User: A tryptophan sits in a loop at this site on the CBM-cenC domain-containing protein from Agarivorans. How does the starting minibinder meet it?

Target, possibly one domain of the protein: MTLLKSLALAAGLFTVATGVTAASLDISLDSGNRWDQVNAGDDGWGDGAGAFSFNGETATVTVNDKASNPWHIQLKRPRVKLEKGQTYNITAEVSATEKSPLTIIVQKDSGDYATYYAEDLSVSPNAQTFDLTFKAPKSDSKAAFAFFVGGGKPGVTYSFKNIRLKSAN

Starting binder: QSFLSKEEQAKEVVERLNDYFGNPYSPEDKEIFEKAIVHAVNNGYDIEKIEEKLFKHPQMYPDLVQAYEKSQQ

Computed backbone of the complex, before any changes:
Amino acid sequence: MTLLKSLALAAGLFTVATGVTAASLDISLDSGNRWDQVNAGDDGWGDGAGAFSFNGETATVTVNDKASNPWHIQLKRPRVKLEKGQTYNITAEVSATEKSPLTIIVQKDSGDYATYYAEDLSVSPNAQTFDLTFKAPKSDSKAAFAFFVGGGKPGVTYSFKNIRLKSAN
Amino acid sequence: QSFLSKEEQAKEVVERLNDYFGNPYSPEDKEIFEKAIVHAVNNGYDIEKIEEKLFKHPQMYPDLVQAYEKSQQ
Repeated sequence: MTLLKSLALAAGLFTVATGVTAASLDISLDSGNRWDQVNAGDDGWGDGAGAFSFNGETATVTVNDKASNPWHIQLKRPRVKLEKGQTYNITAEVSATEKSPLTIIVQKDSGDYATYYAEDLSVSPNAQTFDLTFKAPKSDSKAAFAFFVGGGKPGVTYSFKNIRLKSAN
Repeated sequence: QSFLSKEEQAKEVVERLNDYFGNPYSPEDKEIFEKAIVHAVNNGYDIEKIEEKLFKHPQMYPDLVQAYEKSQQ
């Protein structure tokens, strides 16, 4: 009797443990591994082009061709798993060779590309550390985490260091 | 097919894209998407080429919608 009750509790604990273990998120730049270099002009669906360089936990994006929309040039991490109601933390150190607009965004990577979280920022030659927190409004197994740099003028270089997106307790 | 209105053709394009990408579009998304495609066709774009680009680059959706919304201002 006692062992059967313990097995039923273990089955319940197994179910809970499985769900909890699968929810952790910790994404870094990792030399650009699993990161997309979005260039709407070069990809043939818009305008704008950027040149990307990666080295460890640093990256640069130079705007080569003017973009009509900020999302036409992106440093993008696809396939981000979000859990509704979970809090996430974004950190990054960012500069640009002149004062330039930057969007940090987490969004649906399909359909209407709906925003889950976004900050429209200005960056300058003096590097600034961003430390942002958001609560996911929806679960999404394939969201995107991205930096929009298409608002930069041709010739501007954005520099990124220590990009991180992680679950926050 | 060739006898469908622009609106009916755009609706069929949206349904094919929705089916292909696993139903990512709500009813409201479909409505604005259809209007955005018709707007592009009214401005001289070939609907078959629009569809081809959207299958390859579904991230064009915000661009099409933005162009339509600007036309309503």

Model: That residue is the target's Trp45, and the binder's His57, Gln59 and Met60 gather against it. The binder's fourth helix also reaches target Trp71 and Tyr113, while an earlier binder loop lies beside target Gly111. All structures and outcomes here come from computation, and none has been measured in an experiment. Each variant is built on the best design so far, the parent sequence.

User: What happens with Ala36 to Gly and Val38 to Ile in the binder?

Model: Predicted affinity falls sharply. Both positions lie in the second helix, without stable target contacts in the parent, and the variant cannot be placed reliably on the target. Contacts do not explain this, though glycine's flexibility may destabilize the helix.

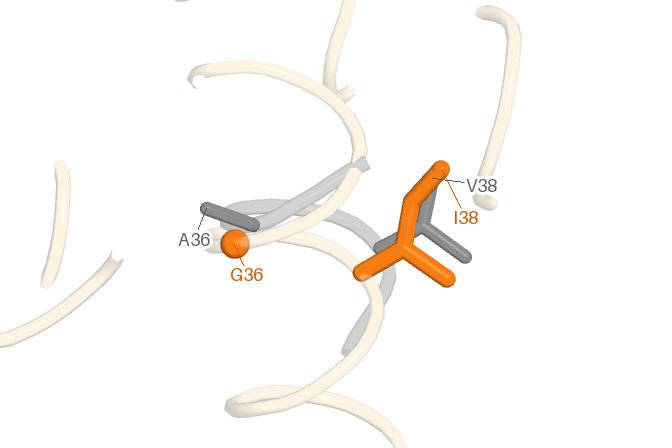
Binder Ala36 to Gly and Val38 to Ile, with old side chains gray and new ones orange; target residues, blue in close-ups, are too distant to appear. These views use one predicted model apiece and draw its polar contacts as dashes; the text counts only contacts that most of the models share.

User: How about Pro58 to Leu with Asp63 to Phe?

Model: This is a much poorer predicted binder. In the parent's fourth helix, Pro58 only grazes target Tyr113, but Asp63 hydrogen-bonds to target Asn69, Trp71 and His72. The variant has no dependable bound arrangement. Phenylalanine cannot make those bonds, a plausible cause, although the two replacements are not separated.

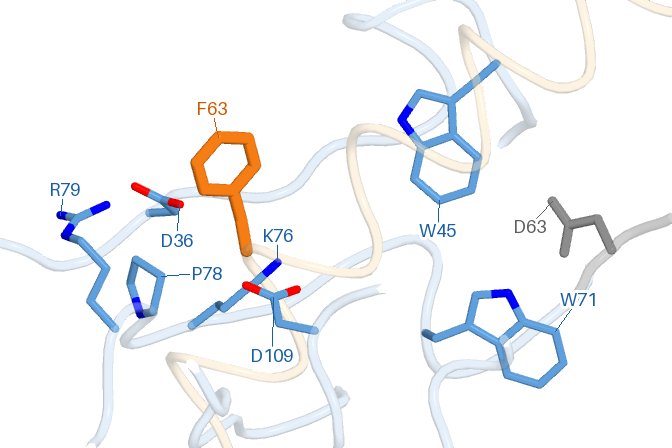
Binder Asp63 to Phe, laid onto the parent's pose, with target residues including Trp45, Trp71 and Lys76.

User: And Gln66 to Lys?

Model: Predicted affinity falls a long way. Gln66, in the binder's fourth helix, hydrogen-bonds to target Asn69, and with lysine the binder's placement becomes uncertain. An amide can both donate and accept hydrogen bonds, whereas lysine only donates and adds a positive charge, which may suit this spot badly.

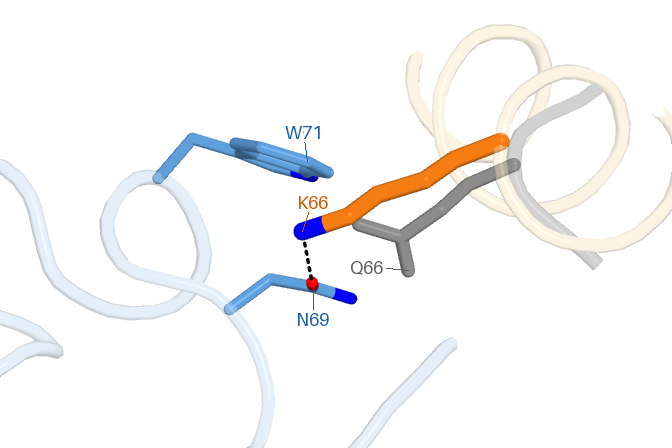
Binder Gln66 to Lys beside target Asn69 and Trp71.

User: What does Asp63 to Lys do?

Model: It makes a far poorer predicted binder. The short carboxylate that bonds to target Asn69, Trp71 and His72 gives way to a long, positive side chain, and no convincing complex emerges. As a lone replacement, it suggests that this position needs a compact hydrogen-bond acceptor, which also fits the phenylalanine result.

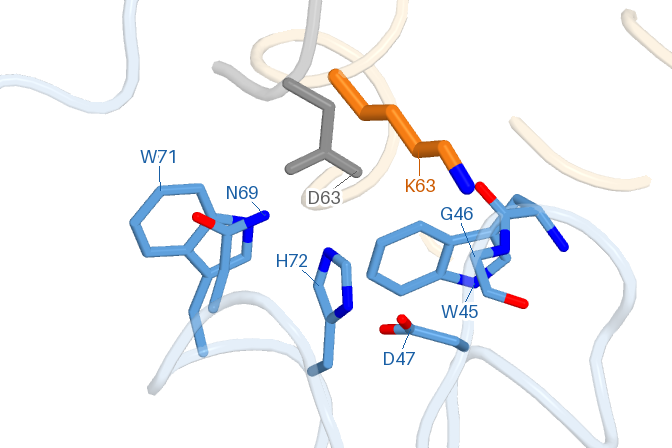
Binder Asp63 to Lys among target residues including Trp45, Asn69, Trp71 and His72.

User: Suppose Asp29 to Asn is paired with Gln66 to Phe?

Model: Predicted affinity falls. In the binder's second helix, Asp29 sits near the similarly negative target Asp112, and asparagine turns that pairing into a hydrogen bond. Meanwhile, binder position 66 trades its hydrogen bond to target Asn69 for contact with target Trp71. The trade may cost more than the new bond returns, but either replacement could be responsible.

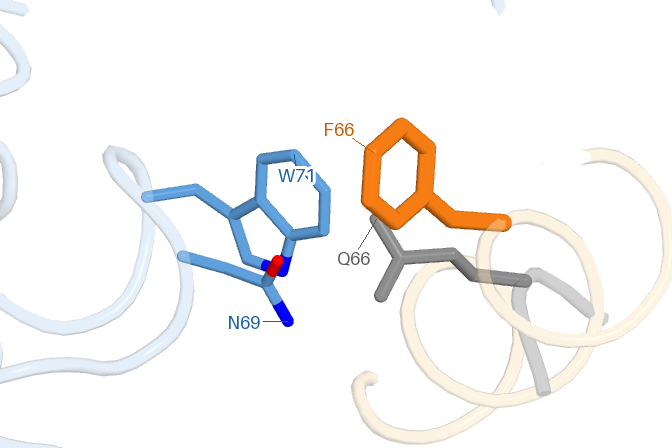
Binder Gln66 to Phe near target Asn69 and Trp71.

User: What comes of Pro58 to Met and Tyr61 to Lys?

Model: The variant is a much poorer predicted binder. In the parent's fourth helix, Pro58 brushes target Tyr113 and Tyr61 rests against target Asp112. The new side chains cannot be located with confidence. Losing the aromatic ring could matter, as could losing proline's rigidity at the start of the helix.

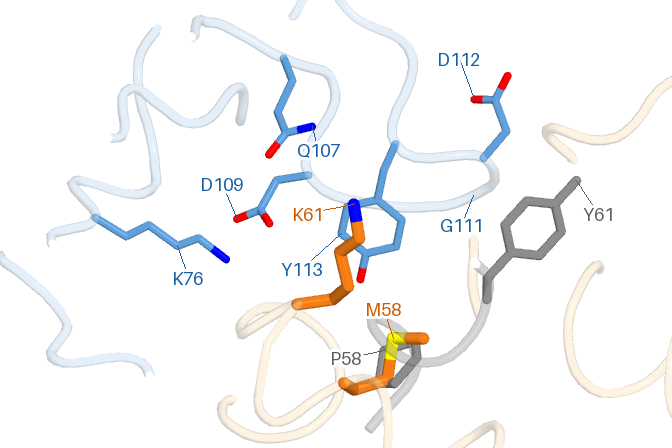
Binder Pro58 to Met and Tyr61 to Lys, laid onto the parent's pose, near target Gly111, Asp112 and Tyr113.

User: How does His57 to Ser fare?

Model: Predicted affinity falls steeply. From a binder loop, His57 hydrogen-bonds to the backbone of target Asp43 and lies against both that residue and target Trp45. With serine, the binding geometry is unresolved. Serine is polar too, but is probably too small to reach the backbone and cover the tryptophan.

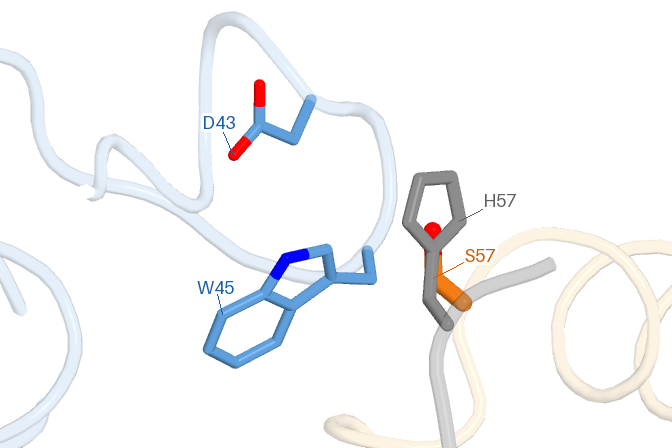
Binder His57 to Ser next to target Asp43 and Trp45.

User: What about Tyr61 to Leu?

Model: That gives a far poorer predicted binder. The binder's tyrosine leans on target Asp112, while the leucine variant finds no trustworthy placement. Taken with the earlier lysine variant, this hints that the position needs something tyrosine offers, perhaps its flat ring, beyond a merely nonpolar surface.

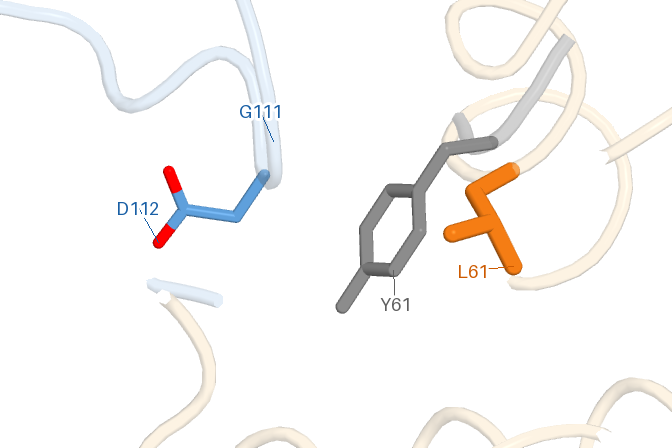
Binder Tyr61 to Leu alongside target Gly111 and Asp112.

User: And Tyr25 to Thr together with Gln59 to Met?

Model: There is a large fall in predicted affinity. The parent's loop residue Tyr25 covers target Gly111. Its Gln59, in the fourth helix, touches target Trp45 and Tyr113 and makes a backbone hydrogen bond to the latter. The variant's contacts are uncertain. Threonine offers less surface and methionine lacks the amide, so either could contribute.

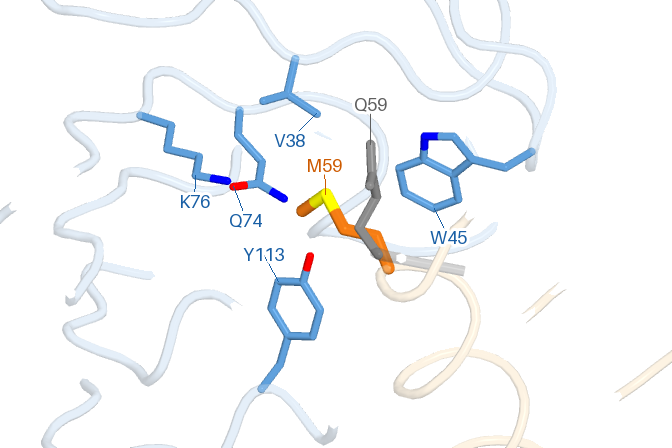
Binder Gln59 to Met with target residues including Trp45, Gln74 and Tyr113.

User: What follows from Glu12 to Ala and Pro24 to Val?

Model: Predicted affinity rises, and both replacements enter the parent sequence. Position 12, in the binder's first helix, has no lasting target contact before or after. In the binder loop, Val24 keeps proline's backbone hydrogen bond to target Lys108 and its contact with Gly111, and also reaches target Ser110. That wider fit may explain the gain, though a contribution from Ala12 cannot be excluded.

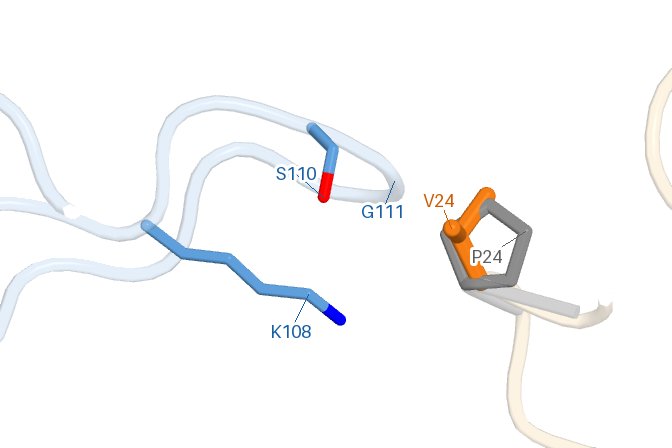
Binder Pro24 to Val beside target Lys108, Ser110 and Gly111.

User: How do His57 to Trp and Gln59 to Trp compare with that parent?

Model: Together they make a much poorer predicted binder. Both original residues touch target Trp45, with His57 also bonding to target Asp43 and Gln59 meeting target Tyr113. No reliable complex is predicted afterward. Two bulky indole rings may simply overcrowd this patch.

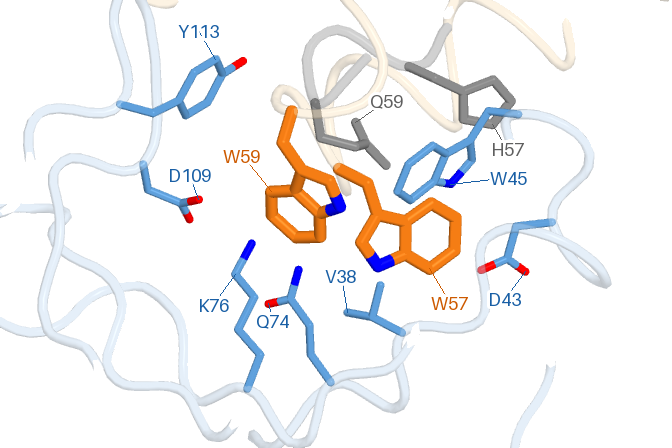
Binder His57 to Trp and Gln59 to Trp amid target residues including Asp43, Trp45, Gln74 and Tyr113.

User: What is the effect of Lys30 to Ala?

Model: Predicted affinity falls. Neither side chain at this position in the binder's second helix touches the target consistently, so contacts give no explanation. Losing a positive charge might matter at a distance, since the site contains acidic residues, but that is conjecture.

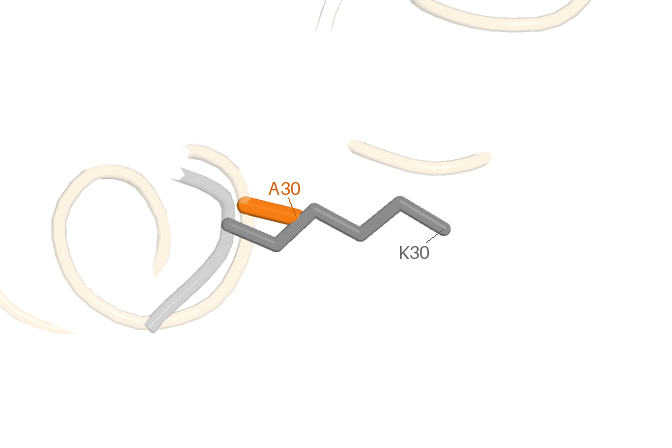
Binder Lys30 to Ala, with no target residue near enough to draw.

User: And Pro62 to Val?

Model: This is a better predicted binder, and it becomes the parent sequence. Like proline, valine sits in the fourth helix against target Trp71 and Tyr113, but contacts shift around it. Binder Lys53 gains a hydrogen bond to the backbone of target Gly44, binder Gln59 gains one to target Gln74, and binder Asp63 now touches target Trp45. Hydrogen bonds disappear between binder Val24 and target Lys108, and from binder Asp63 and Gln66 to target Asn69. Valine may let the helix settle differently while preserving nonpolar contact with the rings.

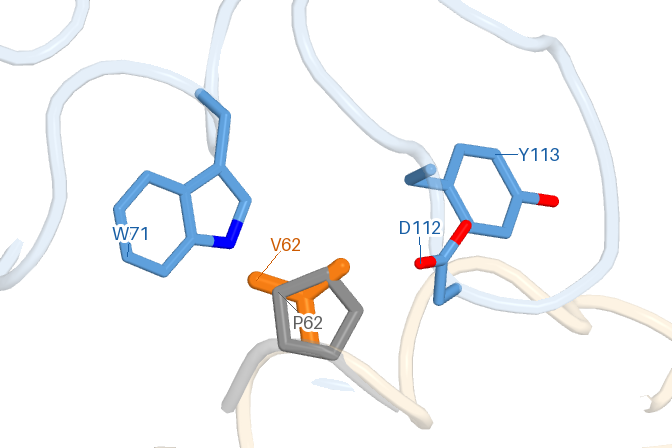
Binder Pro62 to Val with target Trp71, Asp112 and Tyr113.

User: What happens with Asp29 to Leu plus Phe55 to Lys?

Model: Predicted affinity falls with this pair. Leucine removes the like-charge pairing with target Asp112 and lies against it and Gly111. Position 55, in the binder's third helix, makes no persistent target contact either way. Elsewhere, binder Val24 loses touch with target Gly111, and binder Gln59 with target Trp45, which may outweigh the local gain.

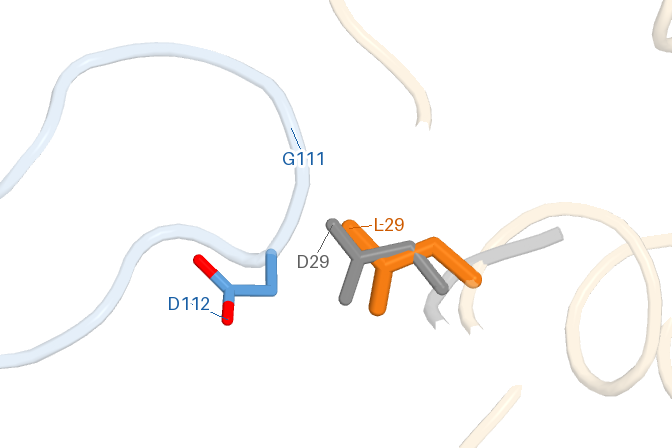
Binder Asp29 to Leu, from the paired variant, near target Gly111 and Asp112.

User: What does Asp29 to Leu do alone?

Model: It yields a far poorer predicted binder than the parent. Leucine again meets target Gly111 and Asp112, and binder Gln66 regains its bond to target Asn69. However, binder Val24 leaves target Ser110, and binder Gln59 and Asp63 both leave target Trp45. Relieving an apparent repulsion seems to disturb the wider fit. The milder fall of the pair suggests that Lys55 partly compensates.

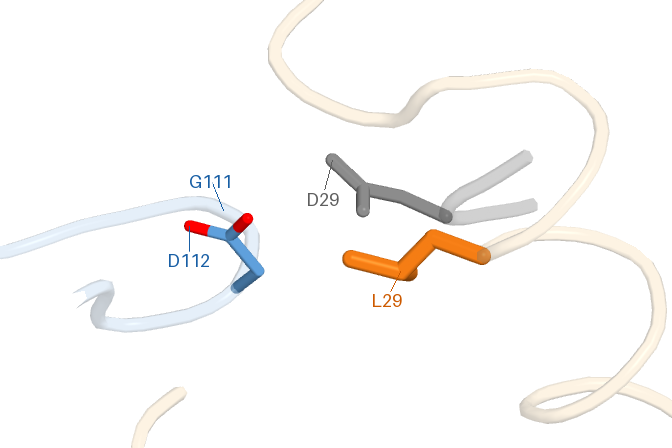
Binder Asp29 to Leu on its own, near target Gly111 and Asp112.

User: How about Val38 to Ile by itself?

Model: Predicted affinity is essentially unchanged, and the parent sequence keeps valine. Neither residue engages the target steadily from the binder's second helix. This points to Ala36 to Gly as the likelier cause of the earlier paired loss, although the parent has changed since then.

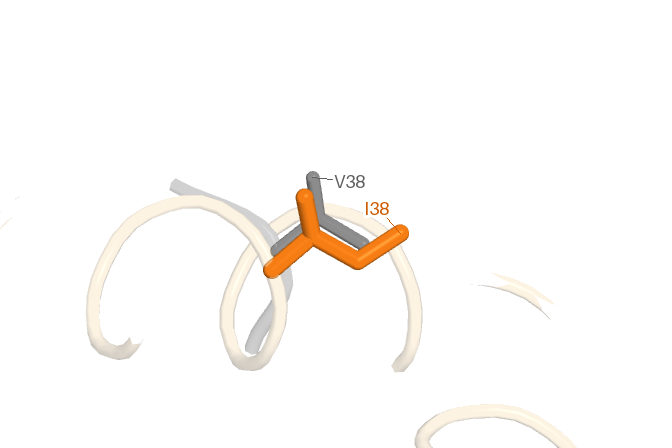
Binder Val38 to Ile, with no target residue within drawing range.

User: Which design is best overall, and what does this target want from a binder?

Model: The best design carries Glu12 to Ala, Pro24 to Val and Pro62 to Val, and is a far better predicted binder than the start, with a confidently modelled interface.

Its sequence is: QSFLSKEEQAKAVVERLNDYFGNVYSPEDKEIFEKAIVHAVNNGYDIEKIEEKLFKHPQMYVDLVQAYEKSQQ

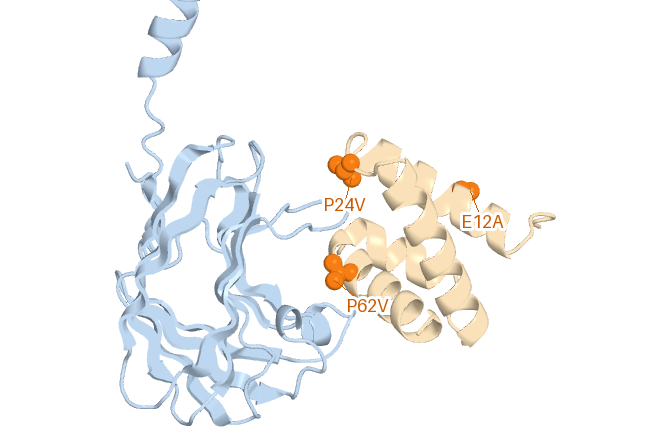
The whole final complex, with the target pale blue, the binder pale orange and side chains that differ from the start as orange spheres.

The predictions favor an interface carried by the binder's fourth helix and the loop before it. Around target Trp45, they favor histidine at binder position 57, bonding to the target's Asp43 backbone, and glutamine at 59, bonding to target Gln74, though Gln59 is only replaced in pairs. Binder Met60 and Lys53 add contacts but are never varied.

Further along the binder, the preferred side chains are an aromatic tyrosine at 61 against target Asp112, a small nonpolar valine at 62 against target Trp71 and Tyr113, an aspartate at 63 bonding to target Trp71 and His72, and a neutral glutamine at 66. Binder Val24 and Tyr25 form a second patch on the target loop containing Ser110 and Gly111.

The predictions disfavor lysine at binder positions 63 or 66, serine at 57, leucine at 61 and paired tryptophans at 57 and 59. They also favor keeping the binder's Asp29 despite its negative neighbor, along with Lys30 and probably Ala36, even though those two make no regular contact with the target.